The starting design is an 85-residue minibinder that lays its first strand against a methylmalonyl-CoA epimerase from Flavobacteriales, with other strands and a loop completing the contact. Every structure and binding effect described here is computed, and none has been measured.

The target sequence, possibly one domain of the enzyme, is: MVSTFQRIEHIGIAVNDIDSAEILYSKILNSKPYKREEVESQGVLTSFFQVGDNKIELLQAMSLESPISSFISQKGEGIHHIAYLVSDISREMNRLSKSGFSLIDEKPLKGADNMWVAFLHPKTTGGTLIELCQPIPLK

The starting binder sequence is: MLKVKVKLISKLSPKVKVKTSAKKPTDEKLKKIVKEAAELLEKEYGIDKDNQDYIIKEMPNNRYFLMIKDKKTGKKYLFAVEVLN

The two are predicted to dock like this:
């Protein structure tokens, strides 16, 4: 079976003030963020920078229950996850589950940027929260 | 003497609506924690302790999540609070 991994799609970065973080990253990258998106189901405000074929996602907690709140509480601001673009998320989830990796959810969820997403728990990946993502087809 | 540490989680504009299970402090333990956190937040962040609405959620290991909402501006802050022994 051939791997469906295409590239690193984005790196998610947890921040406590998305306005200040956008200014900082605009200076670092010499570019502007192109979109913000609220992901209410996750309690996260997201801002996107394009870097070549890849993205930087700034992530700010919008609720006390957000995973970003827990992350910052424990580890502070910083790299939260790495996301890989895959051409068949369900196939990769099945393969990884059978290989002993721990999926956080049994099925893909709708994430930011019109993507199906799934996460591998860091306990089985050597400490990194890994996201798989696949664009949801437009009609 | 109750001592706490605070860590900023999120600084939110008034336009952002926050949905949470946190509640106003109703028991004396929680009120004490909020009082100590408010004093520290005024010193460290310049947040006027008398112009805020406070809601708090108990977490494991003597930790709390605190949301404050400025009564005048509607700005919201989320903090992690740890009670020190």
């Amino acid at each position: 079976m051939v791997s469906t991994f295409q590239r690193i799609e984005h790196i998610g970065i947890a921040v406590n003030d998305i306005d200040s973080a956008e200014i900082l990253y605009s200076k670092i990258l010499n570019s502007k963020p192109y979109k913000r998106e609220e992901v209410e189901s996750q309690g996260v405000l997201t801002s996107f920078f394009q870097v070549g074929d890849n993205k930087i996602e700034l992530l700010q907690a919008m609720s006390l229950e957000s995973p970003i709140s827990s992350f910052i509480s424990q580890k502070g601001e910083g790299i939260h996850h790495i996301a890989y673009l895959v051409s068949d998320i369900s196939r990769e989830m099945n393969r990884l589950s059978k290989s002993g990796f721990s999926l956080i959810d049994e099925k893909p969820l709708k994430g930011a940027d019109n993507m199906w997403v799934a996460f591998l728990h860091p306990k089985t990946t050597g400490g990194t929260l890994i996201e798989l993502c696949q664009p949801i087809p437009l009609k | 003497m109750l001592k706490v540490k605070v860590k900023l989680i999120s600084k939110l504009s008034p336009k952002v609506k926050v949905k949470t299970s946190a509640k106003k402090p109703t028991d004396e333990k929680l009120k004490k924690i909020v009082k100590e956190a408010a004093e520290l937040l005024e010193k460290e962040y310049g947040i006027d302790k008398d112009n805020q609405d406070y809601i708090i959620k108990e977490m494991p290991n003597n930790r709390y999540f605190l949301m404050i909402k400025d009564k005048k501006t509607g700005k919201k802050y989320l903090f992690a609070v740890e009670v020190l022994n």

The binder's first strand, from K7 to L12, touches the target's N16 and D17, its strand residues Q60 and A61, and the helix bearing S69 and S73. The binder's F65 and L78 lie against that helix and the nearby target loop, M62 to E65. At the end of this loop, the target's E65 hydrogen-bonds with the binder's T20 and S21 and forms a salt bridge with its K57. All substitutions are in the binder.

What happens with I9E+R63F? In the first strand, I9 rests against the target's S69, while R63, in the third strand, only grazes the target's Q74.

The variant is far inferior by the score, and the starting design remains the running best. No reliable binding arrangement emerges, so new contacts cannot be assigned. Burying a carboxylate in place of isoleucine could be costly, as could fitting a rigid ring at 63, but the pair does not separate these possibilities.

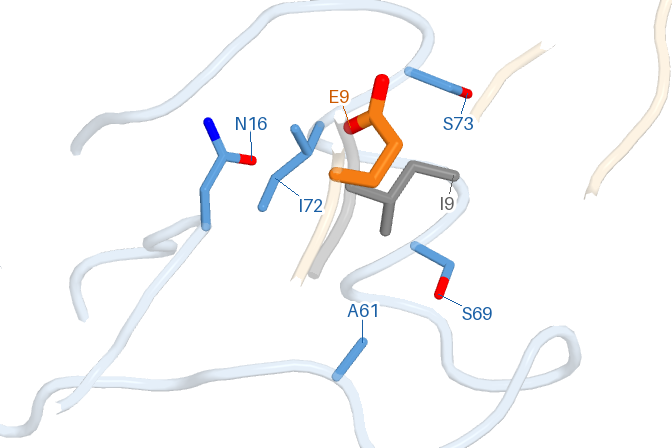
I9E is shown near the target's N16, A61, S69, I72 and S73, with the old side chain gray, the new one orange and target residues blue. These views use one predicted model apiece and draw its polar contacts as dashes; only those that persist from model to model count as bonds in the text.

How does K76R compare? K76 sits in the fourth strand and has no lasting contact with the target.

It underperforms in silico and is dropped. Arginine keeps the positive charge and also makes no lasting contact, so the interface does not explain the loss.

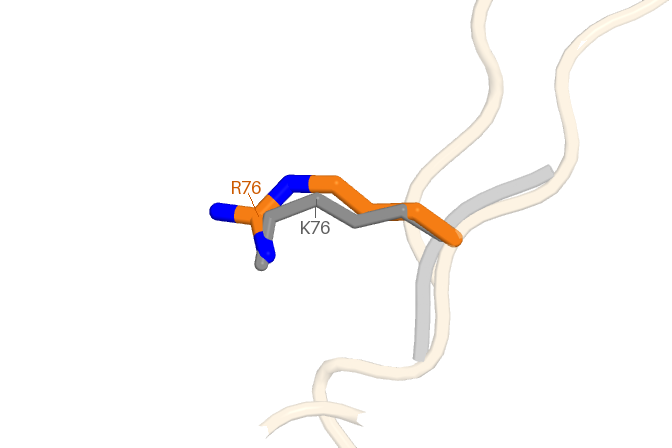
K76R is shown with no target residue near enough to draw.

What does S21K do? The loop residue S21 holds the target's E65 with two hydrogen bonds, one from its backbone and one from its side chain.

The modelled interaction is essentially unchanged, and the starting design stays. K21 keeps only the backbone bond, which suggests that the serine hydroxyl adds little.

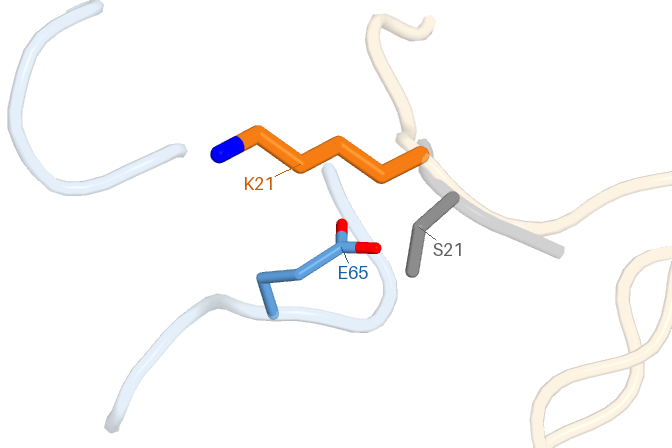
S21K is shown beside the target's E65.

What follows from F65L? The ring of F65, in the third strand, spans the target's L64, S69 and S73.

The modelled interaction gets weaker, and the substitution is not kept. L65 reaches only the target's L64, although the binder's I9 gains a contact with the target's I72. Leucine is still hydrophobic, but seems too small to bridge the loop and the helix.

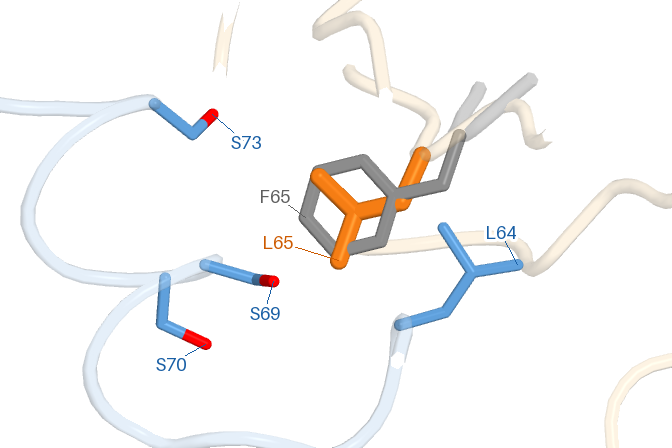
F65L is shown with the target's L64, S69, S70 and S73.

How does K7Q+L78Y fare? K7 lies against the target's S73 and hydrogen-bonds to its backbone. L78, in the fourth strand, touches the target's A61, S63 and L64.

This variant is inferior by the score and is set aside. Q7 still touches S73 but bonds to the backbone of I72 instead. Y78 gives up A61 while touching M62 and bonding to its backbone, and the binder's T20 loses its bond to the target's E65. Tyrosine may be too bulky here, or lysine's charge may suit the exposed carbonyls near the helix end better.

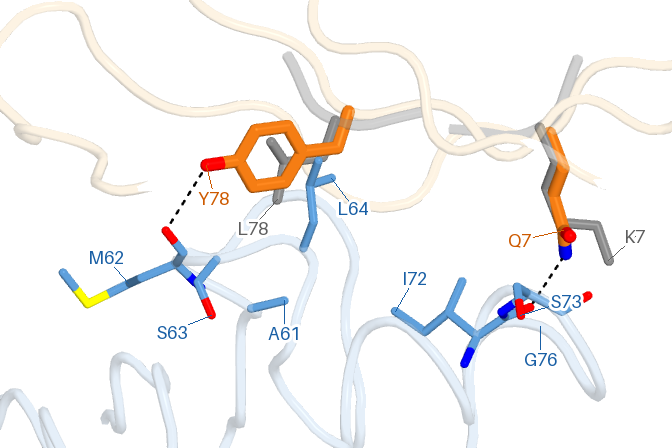
L78Y and K7Q are shown among the target's A61, M62, S63, L64, I72, S73 and G76.

What about S21N+F65L? S21 makes its two bonds to the target's E65, and F65 covers the target's L64, S69 and S73.

The pair underperforms in silico, leaving the running best as it was. N21 retains just the backbone bond, and L65 again loses the helix. Since F65L alone gives a loss too, the missing ring is the likelier cause.

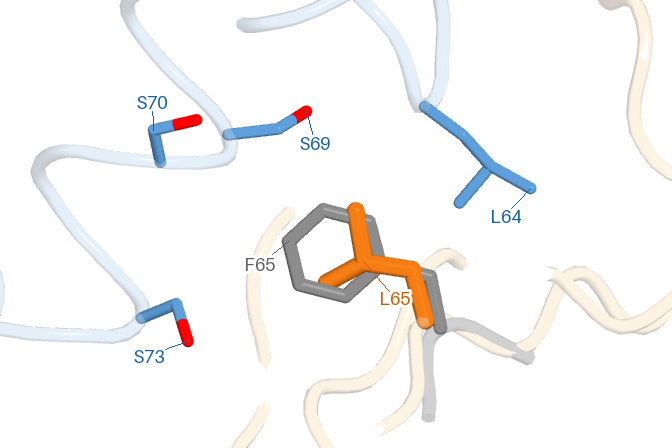
F65L is shown against the target's L64, S69, S70 and S73.

What is the effect of K19R+A22L? Both loop positions make only glancing contact, K19 with the target's S63 and E65, and A22 with its L64 and E65.

The modelled interaction weakens, and the pair is not adopted. R19 forms a salt bridge with the target's E40 and L22 meets its L64, but the binder's T20 and S21 lose all their bonds to E65. The loop appears to shift unfavorably, though neither substitution can be singled out.

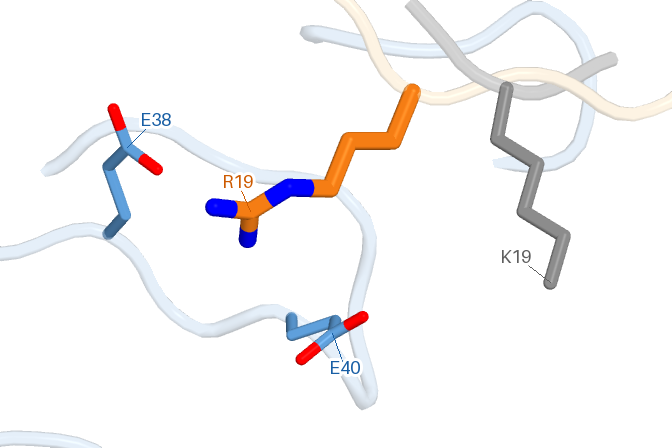
K19R is shown with the target's E38 and E40.

Where does I9L+L78M land? I9 touches the target's S69, and L78 its A61, S63 and L64.

The variant outperforms the starting design in silico and becomes the running best. L9 lies against the target's I72 and S73, while M78 keeps the old contacts and adds M62. Flexible, unbranched methionine plausibly follows the target loop more closely, and leucine offers a nonpolar partner to I72. Their separate shares are unresolved.

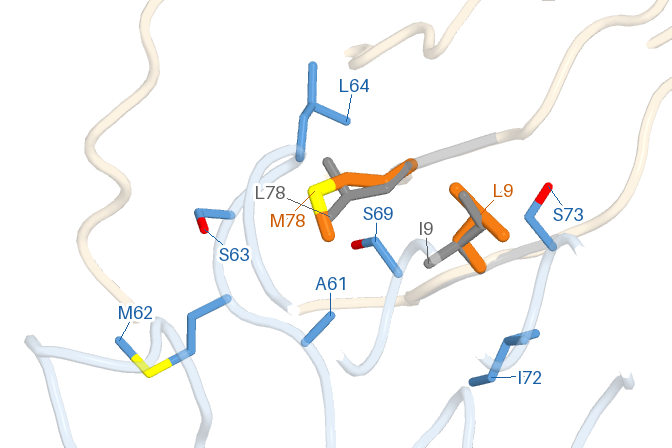
L78M and I9L are shown with the target's A61, M62, S63, L64, S69, I72 and S73.

What does S21K+R63L do on this background? S21 bonds twice to the target's E65, and R63 only brushes the target's S73.

This variant is superior by the score, so both substitutions join the running best. K21 keeps the backbone bond, L63 still just brushes S73, and the binder's F65 gains a contact with the target's S70. S21K alone was neutral in the starting design, which points tentatively to R63L. A smaller, uncharged neighbor may let F65 settle against the helix.

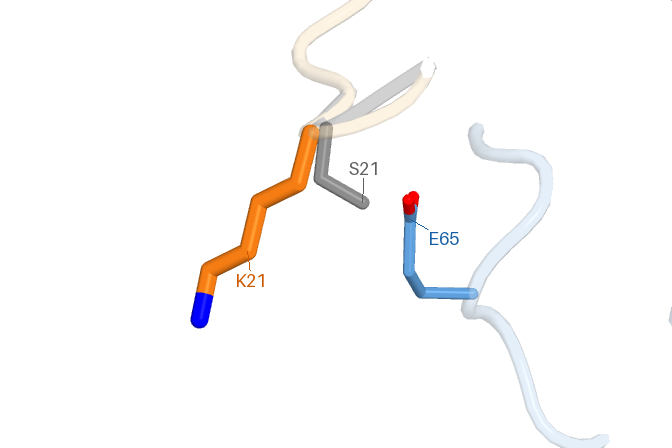
S21K is shown next to the target's E65.

What happens when L9I restores the original residue? In the running best, L9 touches the target's S69, I72 and S73.

The two designs are about level by the score, and L9 stays. I9 reaches only S69, while the binder's A80 picks up S73. Either aliphatic side chain seems to serve, hinting that L78M supplied more of the earlier gain.

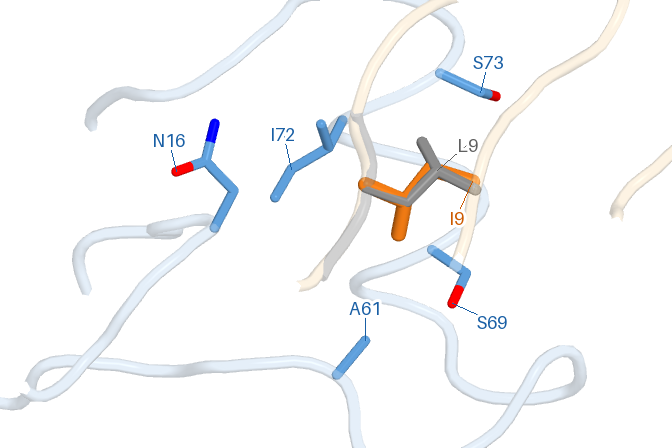
L9I is shown with the target's N16, A61, S69, I72 and S73.

How does K17V+L63Y turn out? The loop residue K17 skims the target's M62, and L63 skims its S73.

The modelled interaction becomes much weaker, and the pair is discarded. The binder adopts a different pose, with Y63 against the target's N16 and V17 faintly touching E65. As with R63F, an aromatic residue at 63 accompanies a large loss. The ring may not fit the original arrangement, although K17V could contribute.

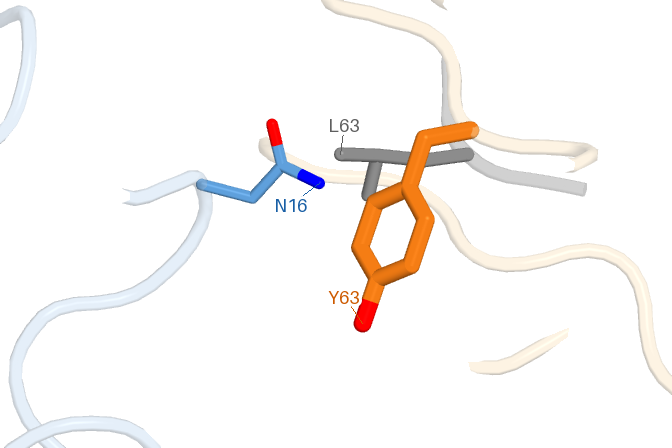
L63Y is shown with the target's N16, with the old binder laid onto the new pose.

What comes of L8R+K11I? In the first strand, L8 rests on the target's N16. K11 touches the target's D17 and uses its backbone to hydrogen-bond with Q60 and with the backbone of N16.

The variant underperforms by a wide margin in silico and is not kept. R8 and I11 preserve those contacts, but the binder's S10 no longer nestles against the target's A61, and its M78 loses M62. Removing a positive charge beside the acidic D17, or adding one at 8, may unsettle the strand. The contacts explain the size of the loss only in part.

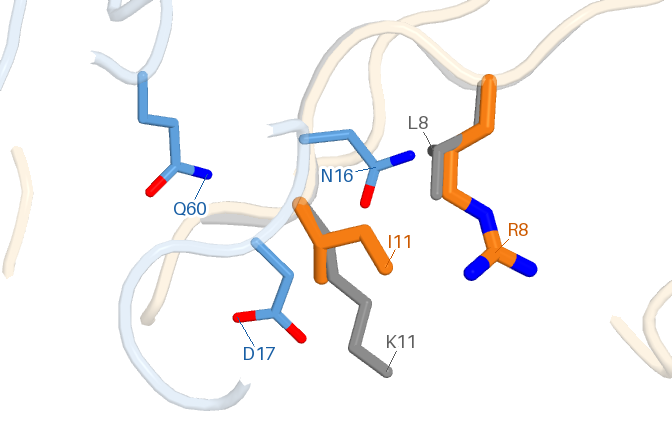
K11I and L8R are shown with the target's N16, D17 and Q60.

How does L9R+L63F compare? L9 lies along the target's S69, I72 and S73, and L63 is only just in contact with S73.

By the score it is greatly inferior, so the running best stands. The prediction cannot place the binder with confidence. As in I9E+R63F, a charge at 9 comes with a ring at 63, and either or both could be responsible.

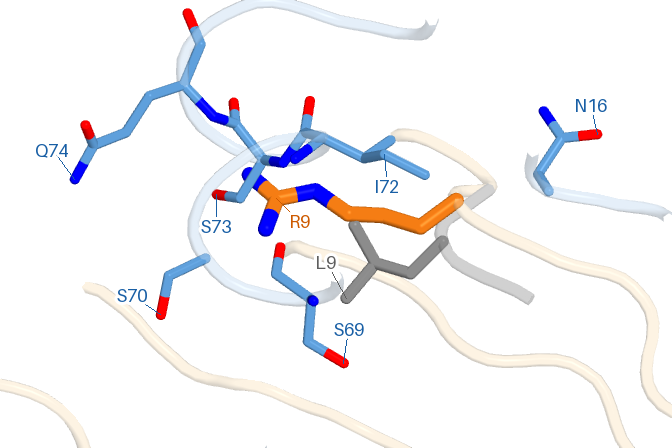
L9R is shown near the target's N16, S69, S70, I72, S73 and Q74, with the variant laid onto the earlier design's pose.

What does K21H bring? K21 bonds to the target's E65 through its backbone.

Performance in silico holds about steady, and K21 is retained. Histidine makes the same backbone bond, consistent with the side chain mattering little here.

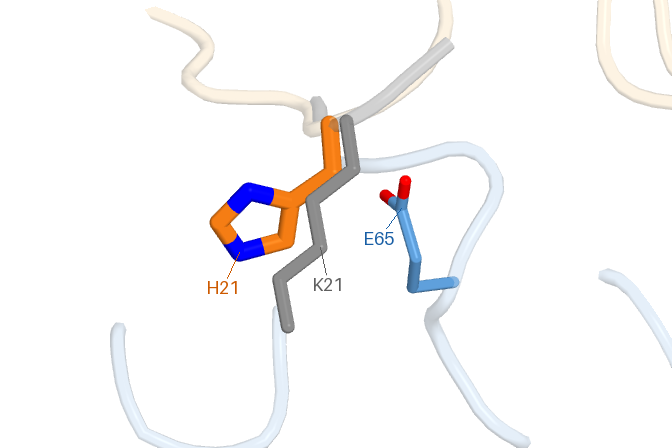
K21H is shown alongside the target's E65.

What does A22L do by itself? A22 makes only slight contact with the target's L64 and E65.

The modelled interaction gets stronger, and this variant becomes the running best. L22 has no persistent target contact, and the binder's T20 and K21 lose their bonds to E65, so these contacts do not account for the gain. Leucine may favor another loop shape. The loss with K19R+A22L could therefore reflect R19 or the different background, rather than the broken E65 bonds.

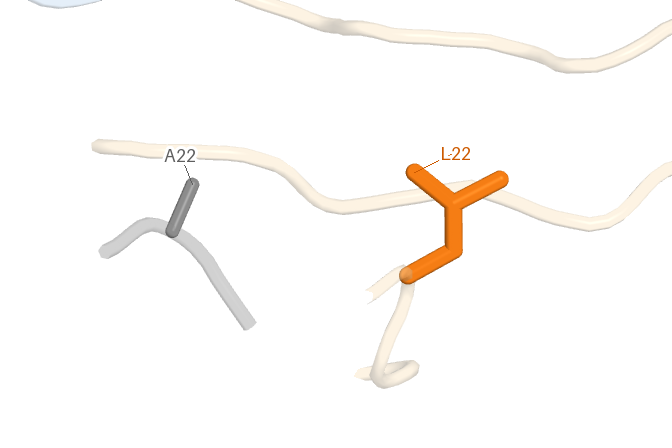
A22L is shown with the old binder laid onto the new pose and no target residue close enough to draw.

What is the result of M67I? M67, in the third strand, lies against the target's L64.

The variant is markedly inferior by the score and is left behind. I67 still touches L64, but three other contacts vanish: the binder's K7 bond to the target's I72 backbone, its S10 bond to Q60, and its M78 contact with M62. Isoleucine branches close to the backbone and may crowd its neighbors, disturbing the fit across the sheet.

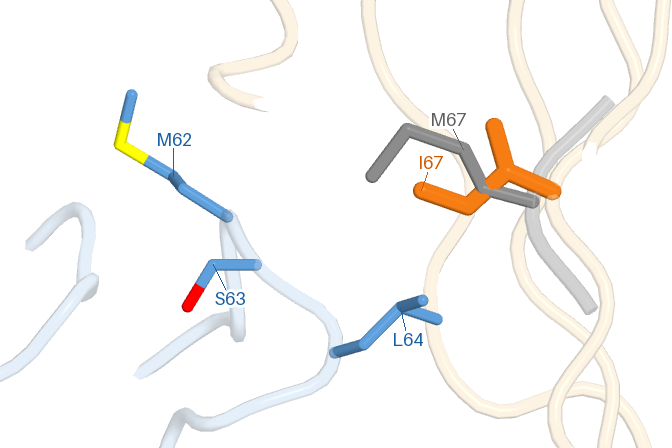
M67I is shown with the target's M62, S63 and L64.

The best design overall carries I9L+S21K+A22L+R63L+L78M. It is far superior to the starting design by the score, and its interface is predicted with confidence.

Its sequence is: MLKVKVKLLSKLSPKVKVKTKLKKPTDEKLKKIVKEAAELLEKEYGIDKDNQDYIIKEMPNNLYFLMIKDKKTGKKYMFAVEVLN

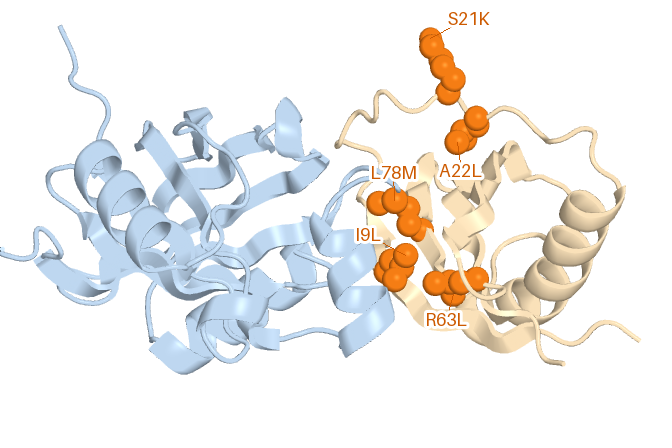
The whole final complex is shown with the target pale blue, the binder pale orange and the side chains that differ from the start as orange spheres.

For this target, the predictions favor a binder strand that hydrogen-bonds along its length: K7 to the backbone of the target's I72 and S73, S10 to Q60 and A61, and K11 to N16 and Q60. Leucine at 8 and lysine at 11 are best kept, though they were only changed together. Beside this strand, the target's M62 to L64 loop and neighboring helix favor nonpolar cover, with leucine or isoleucine at 9, phenylalanine at 65, and flexible methionines at 67 and 78. The binder's L12 and V16 also cover M62, while its K19 and K57 pair with the target's E40 and E65.

At the margins, the predictions favor leucine at binder positions 22 and 63 and lysine over arginine at 76. Position 21 tolerates serine, lysine or histidine, and the binder loop's bonds to E65 appear dispensable. They disfavor shrinking F65 to leucine or replacing M67 with isoleucine. Charges at 9, aromatic rings at 63 and tyrosine at 78 also look risky, although each was tested only alongside another substitution.